User: The target is a bacterial nucleotidyltransferase domain-containing protein.

Target sequence: MSAVSTTQLASRPAEVVREVARLAKEIFGQDVEVLWFGSWPRERARPHSDLDVAISAGRPIPPDKMGLLRDAVGEVPTLYEVDLVDLHAVGDRLKTEILRHGVRL

Starting nanobody: DVQLVESGGGLVQPGGSLRLSCAASESISRFNLLAWYRQGPGEQRELVAVILRRGKTHYADSVKGRFTISRDNAKNMVYLLMSNLRPEDTAVYYCNRINAGPWGQGTQVTVSS

A model of the two together, with the target as the first chain:
Amino acid sequence: MSAVSTTQLASRPAEVVREVARLAKEIFGQDVEVLWFGSWPRERARPHSDLDVAISAGRPIPPDKMGLLRDAVGEVPTLYEVDLVDLHAVGDRLKTEILRHGVRL
Amino acid sequence: DVQLVESGGGLVQPGGSLRLSCAASESISRFNLLAWYRQGPGEQRELVAVILRRGKTHYADSVKGRFTISRDNAKNMVYLLMSNLRPEDTAVYYCNRINAGPWGQGTQVTVSS
Repeated sequence: MSAVSTTQLASRPAEVVREVARLAKEIFGQDVEVLWFGSWPRERARPHSDLDVAISAGRPIPPDKMGLLRDAVGEVPTLYEVDLVDLHAVGDRLKTEILRHGVRL
Repeated sequence: DVQLVESGGGLVQPGGSLRLSCAASESISRFNLLAWYRQGPGEQRELVAVILRRGKTHYADSVKGRFTISRDNAKNMVYLLMSNLRPEDTAVYYCNRINAGPWGQGTQVTVSS
């Protein structure tokens, strides 16, 4: 898991994903892992690129609990689209990529 | 830190109504998610209703359409209005922030003929 750079930590996208992580830990517990993945932490993002956030709760998240998180994230004041992913409900290839390149939040 | 005190429980007949109250020791306006839980005899505590800072609500399927959660930030109160009560709603009801400890004493609701 890669460390977030100093520049990336100060960016608006990083502020948003840190708030998403806080909400996820509030809803699922402090032991849940939250990973920022996709183009932003790999420094390939365009200005309007989505924010991709994965949640690892140790098992697949029930749809009603994921719905609660989506609603809570919808209250975050941002223009970025936040794509929430359940790490335990994706295919093995994507899971491996998230674990290899994701930034723990 | 924040103390939440539940009240308003009691014995009620099936089909009846109750309003539960939850008084907070601090301003609730800064909390994103506030919730009611319940724990029936020999059961695990389950989430019943959630209210978000901006007022959106979520309910367990078993209570949807019968229970209403609300918050009054000015009074530091969270409420649960329960209608059309069933024996299965018998439980100790708790108010808390989502996944926060510690728990209060709760308030007993008993639905019986």

All binding outcomes here are computed from predicted structures, and nothing is measured.

Numbering each chain sequentially, what do G55→R and H58→N in the nanobody's CDR2 do?

Expert: Predicted affinity is about the same, so the starting design remains the template, the best design so far. Position 55 only grazes target E75 with either residue, and asparagine rests against target L68 as histidine does. Binder N32 and L33 gain hydrogen bonds to target E26, without a net benefit.

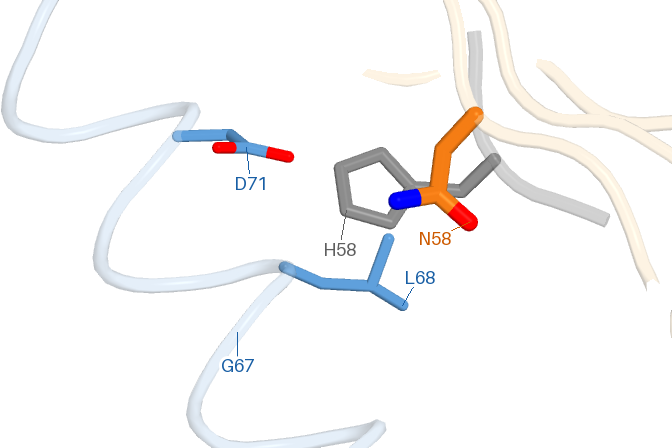
H58→N near target G67, L68 and D71, with the old side chain gray, the new one orange and target residues blue. Only one of the repeated predictions is pictured each time, with dashes for its possible hydrogen bonds; the text goes by what most predictions agree on, which may be fewer bonds.

User: What about L33→W in CDR1 with L52→R in CDR2?

Expert: This mutant has lower predicted affinity. In the template, L33 lies against target E26, I27 and L68, and L52 against target D71, A72 and E75. The mutant cannot be placed reliably; added bulk or charge may disturb this packing against the target's helices.

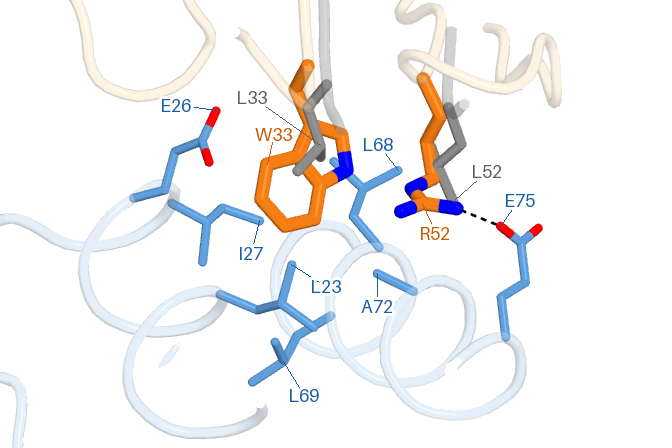
L33→W and L52→R with target residues including I27, L68, A72 and E75.

User: And L33→I with K56→H in CDR2?

Expert: Predicted affinity hardly changes. Isoleucine keeps only the contact with target I27. Position 56 trades its salt bridge to target D71 for a hydrogen bond and packing with target E75, which may offset the losses.

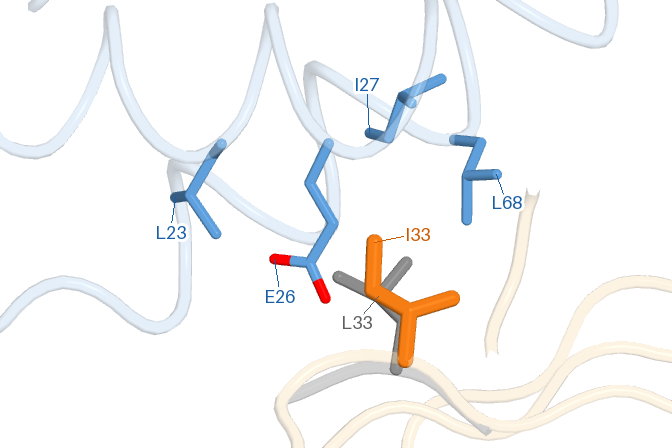
L33→I beside target L23, E26, I27 and L68.

User: How do V50→S and L52→I, both in CDR2, fare?

Expert: They lower predicted affinity. The template's V50 makes a hydrophobic contact with target L68, which a small polar serine would plausibly weaken. With no dependable model of the complex, though, neither mutation can be singled out.

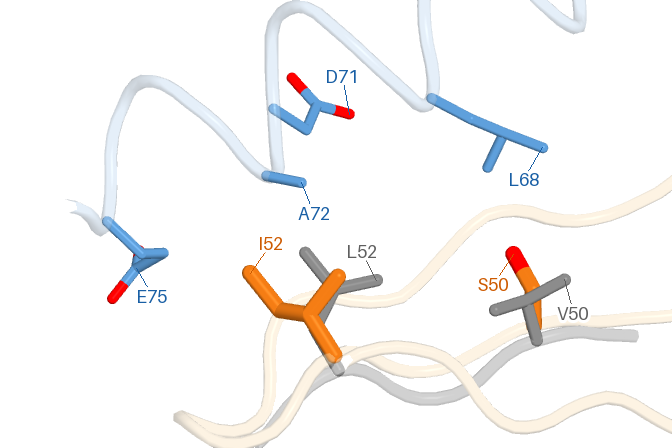
V50→S and L52→I near target L68, D71, A72 and E75.

User: What if L33→I comes with L52→F?

Expert: Predicted affinity stays level with the template's. Isoleucine loses target L68, while phenylalanine reaches it and keeps leucine's contacts, perhaps compensating. The backbone at binder G55 and K56 also gains hydrogen bonds to target E75.

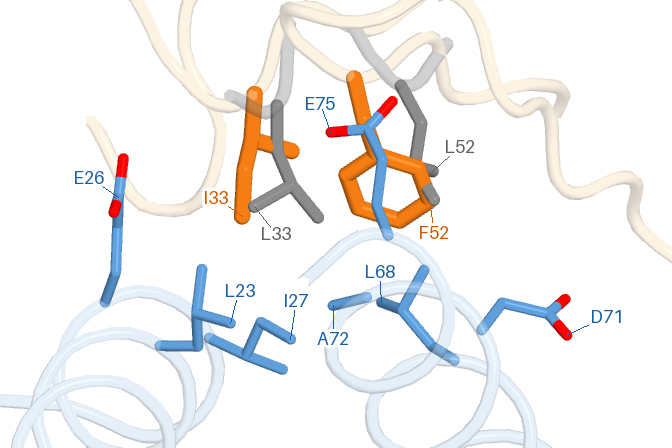
L33→I and L52→F with target residues including I27, L68, D71 and E75.

User: What happens with L52→V and H58→W?

Expert: Predicted affinity is much lower, and the binding arrangement is uncertain. Valine may be too short to cover target D71, A72 and E75 as leucine does, or tryptophan too large for histidine's place beside target L68.

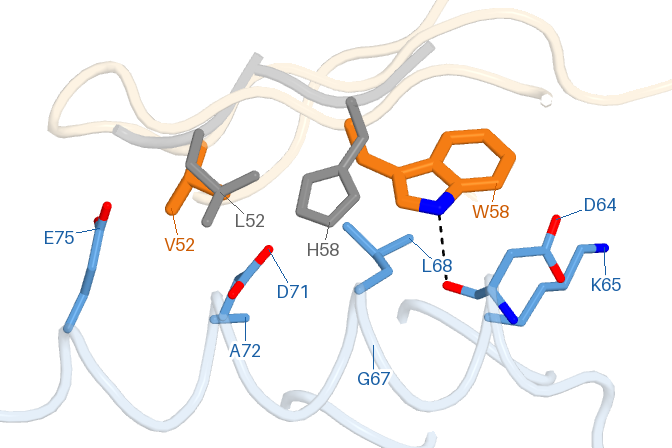
L52→V and H58→W with target residues including D64, L68, D71 and E75.

User: How about K56→R with N99→Y in CDR3?

Expert: The pair gives lower predicted affinity. Arginine keeps the charge that pairs with target D71, whereas tyrosine removes the amide suited to hydrogen bonding with the backbone of target I27. That makes tyrosine a suspect, but no trustworthy structure confirms it.

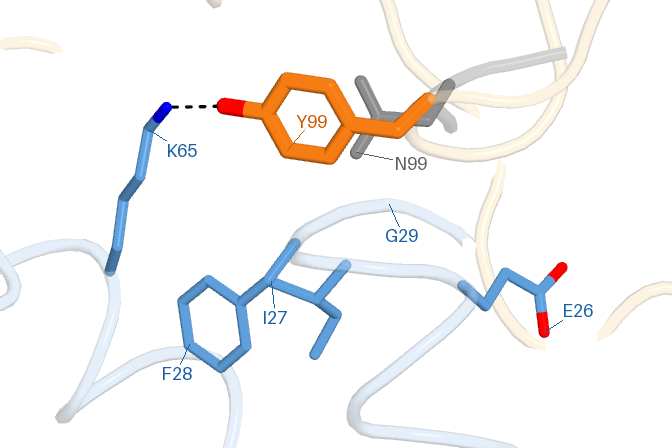
N99→Y near target E26, I27, F28, G29 and K65.

User: What do N32→Y in CDR1 and L52→Y do?

Expert: Predicted affinity falls sharply. The template's N32 touches target L23, and its L52 sits against target A72 and nearby residues. The mutant's contacts are unresolved. Since phenylalanine is tolerated at 52 alongside L33→I, the trouble may be the extra hydroxyl there or the ring at 32.

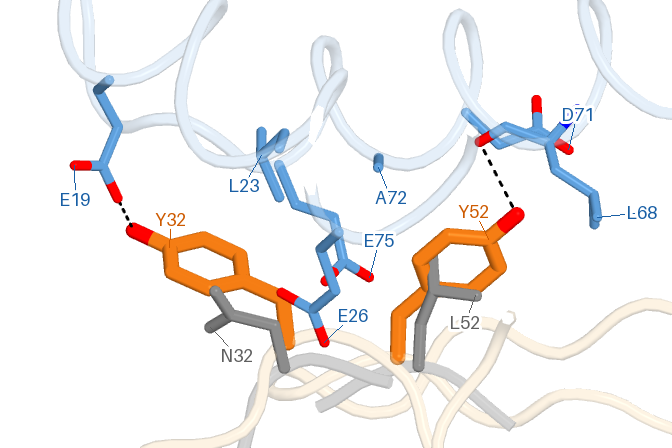
N32→Y and L52→Y with target residues including E19, L23, A72 and E75.

User: And L52→I with H58→Q?

Expert: Predicted affinity is lower, with no reliable placement of the binder. Both mutants containing L52→I lose ground, hinting that branching near the backbone fits poorly against target D71, A72 and E75. Glutamine may also disturb histidine's contact with target L68.

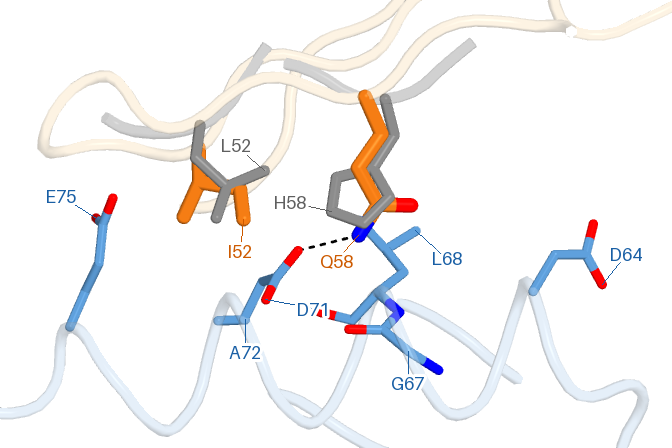
L52→I and H58→Q with target residues including L68, D71, A72 and E75.

User: What about N32→R with I98→P in CDR3?

Expert: Predicted affinity is higher, and this mutant becomes the template. Arginine keeps the contact with target L23, adding a salt bridge to target E19 and a hydrogen bond to the backbone of target E75. Position 98 only brushes the target before and after. Arginine's reach and charge are a likely explanation, although proline could help by stiffening the loop.

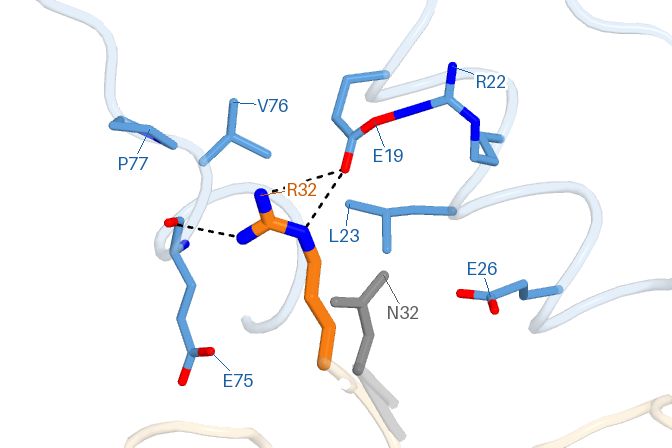
N32→R with target residues including E19, L23 and E75.

User: What does N99→K do on its own?

Expert: It lowers predicted affinity. In this template, N99 hydrogen bonds to the backbone of target E26 and I27. Lysine lies against target E26 and G29 without those bonds, suggesting that they matter more than added positive charge.

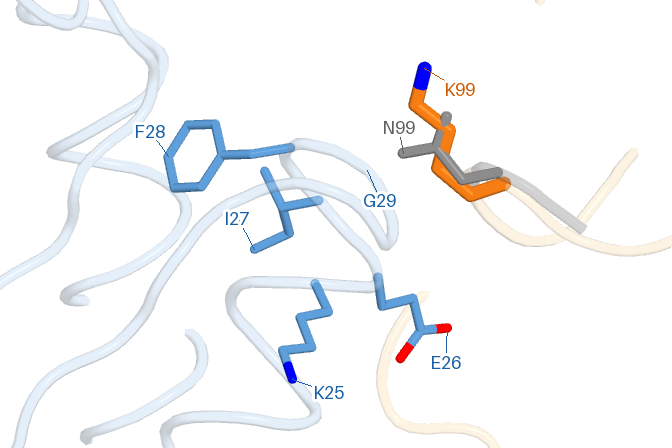
N99→K beside target K25, E26, I27, F28 and G29.

User: And T57→A in CDR2?

Expert: Predicted affinity rises, so A57 joins the template. Neither threonine nor alanine touches the target consistently, so the contacts do not explain the gain.

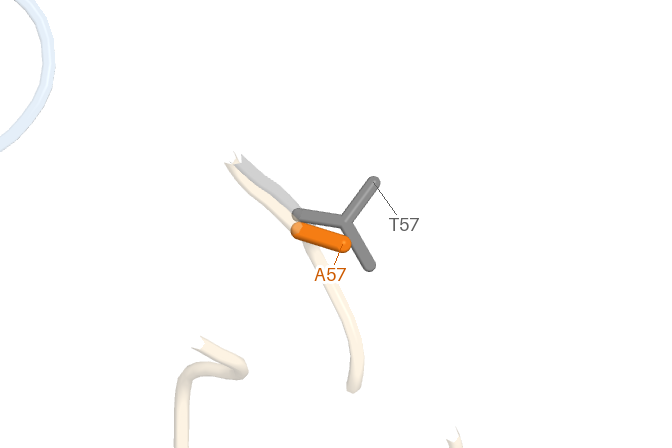
T57→A, with no target residue close enough to be drawn.

User: How does P98→H fare?

Expert: Predicted affinity comes out lower. Proline rests against target E26 in the current template. Histidine keeps that contact, bonds to the same residue's backbone and reaches target I27, while binder L33 gains target L68. These added contacts do not explain the loss; proline's restraint on the loop may matter more.

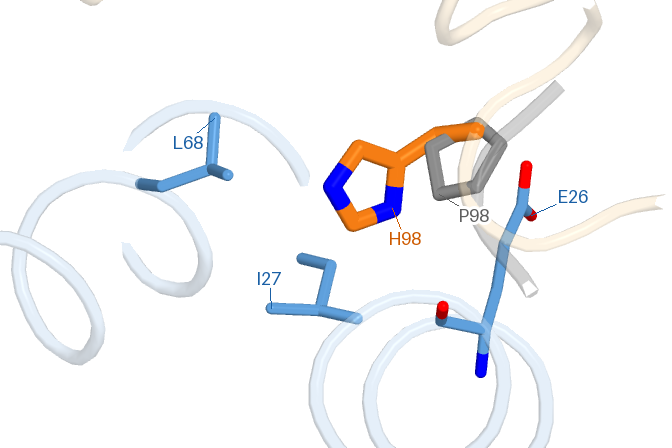
P98→H near target E26, I27 and L68.

User: What happens with L33→R?

Expert: The mutant's predicted affinity is far lower, and no convincing complex emerges. Leucine nestles against target E26 and I27. Although a glutamate is nearby, the site probably needs nonpolar packing and accommodates a long, charged side chain poorly.

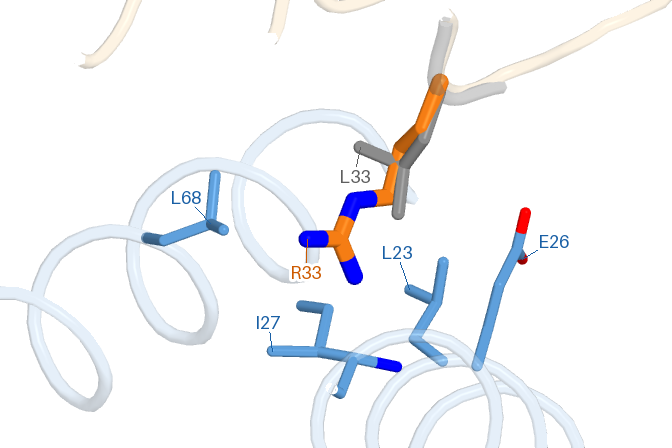
L33→R laid onto the template's pose, near target L23, E26, I27 and L68.

User: And L33→D?

Expert: Predicted affinity is again much lower, with the binder's position unsettled. Aspartate would remove hydrophobic contact with target I27 and put negative charge beside target E26. Both charges fare badly while isoleucine is tolerated, which points to a need for an aliphatic side chain.

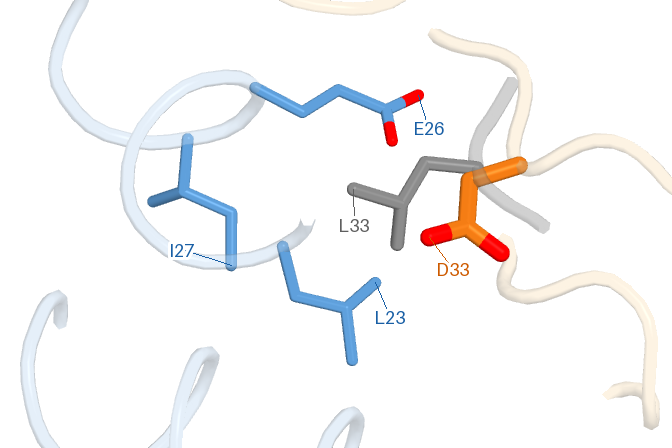
L33→D laid onto the template's pose, near target L23, E26 and I27.

User: What about R53→L and R54→G in CDR2?

Expert: Together they give higher predicted affinity, and both enter the template. Position 53 goes from skimming target E75 to making a backbone hydrogen bond with it. Glycine loses arginine's packing on that glutamate but keeps the backbone bond, and binder R32 regains its bond to the glutamate's backbone. This loop seems to work through its main chain, though neither mutation is tested alone.

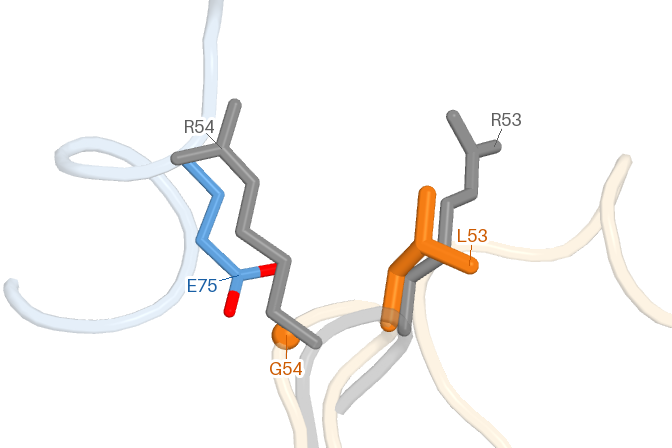
R53→L and R54→G beside target E75.

User: What does K56→H do alone?

Expert: Here predicted affinity is lower. Histidine still touches target D71, but a hydrogen bond replaces the salt bridge, and binder L33 swaps contact with target E26 for L68. Losing the charge pair may be the cost. In the earlier, neutral pairing with L33→I, histidine reaches target E75 instead, so context appears to matter.

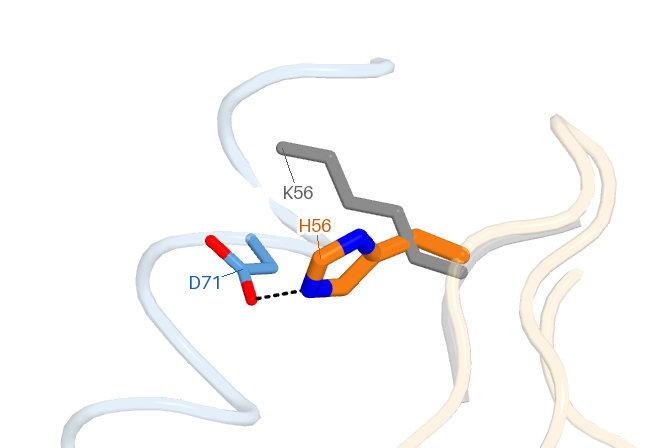
K56→H beside target D71.

User: And V50→F with H58→Y?

Expert: Predicted affinity drops steeply. Both template residues contact target L68, and H58 also hydrogen bonds to target D71. The mutant has no credible bound structure, but two larger side chains could crowd the same leucine.

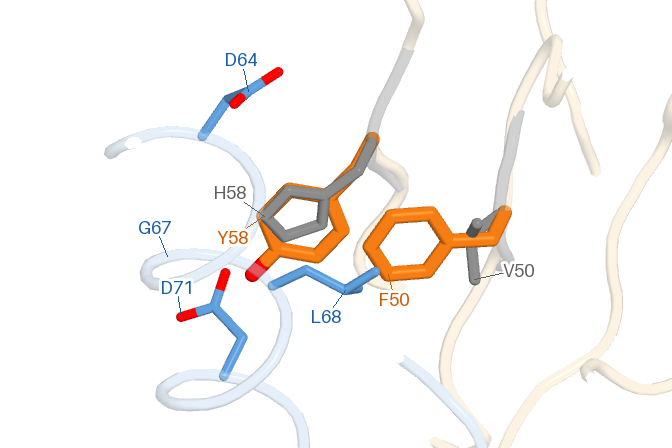
V50→F and H58→Y laid onto the template's pose, near target D64, G67, L68 and D71.

User: Which design is best overall, and what does this target want?

Expert: The best carries N32→R, R53→L, R54→G, T57→A and I98→P. Its predicted affinity is much higher than the starting design's, and its interface is modelled with moderate confidence.

Final sequence: DVQLVESGGGLVQPGGSLRLSCAASESISRFRLLAWYRQGPGEQRELVAVILLGGKAHYADSVKGRFTISRDNAKNMVYLLMSNLRPEDTAVYYCNRPNAGPWGQGTQVTVSS

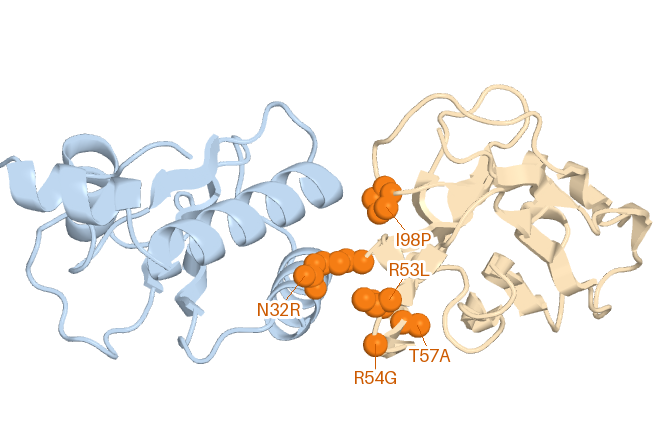
The final complex, with the target pale blue, the binder pale orange and side chains that differ from the start as orange spheres.

The predictions favor moderately sized hydrophobic side chains at the center: binder L33 against target E26 and I27, V50 against target L68, and L52 against target D71, A72 and E75. Around them, binder R32, K56 and R97 form salt bridges with target E19, D71 and E26, respectively.

Hydrogen bonds complete the interface: binder H58 to target D71, the backbone at 53 and 54 to target E75, and N99 to the backbone of target E26 and I27. Alanine at 57 and proline at 98 are preferred for reasons the contacts leave open.

The predictions argue against charge at 33, lysine at 99 and giving up the salt bridge at 56. Less certainly, because these mutations come in pairs, they disfavor isoleucine or valine at 52 and larger aromatic side chains at 32, 33, 50, 58 and 99.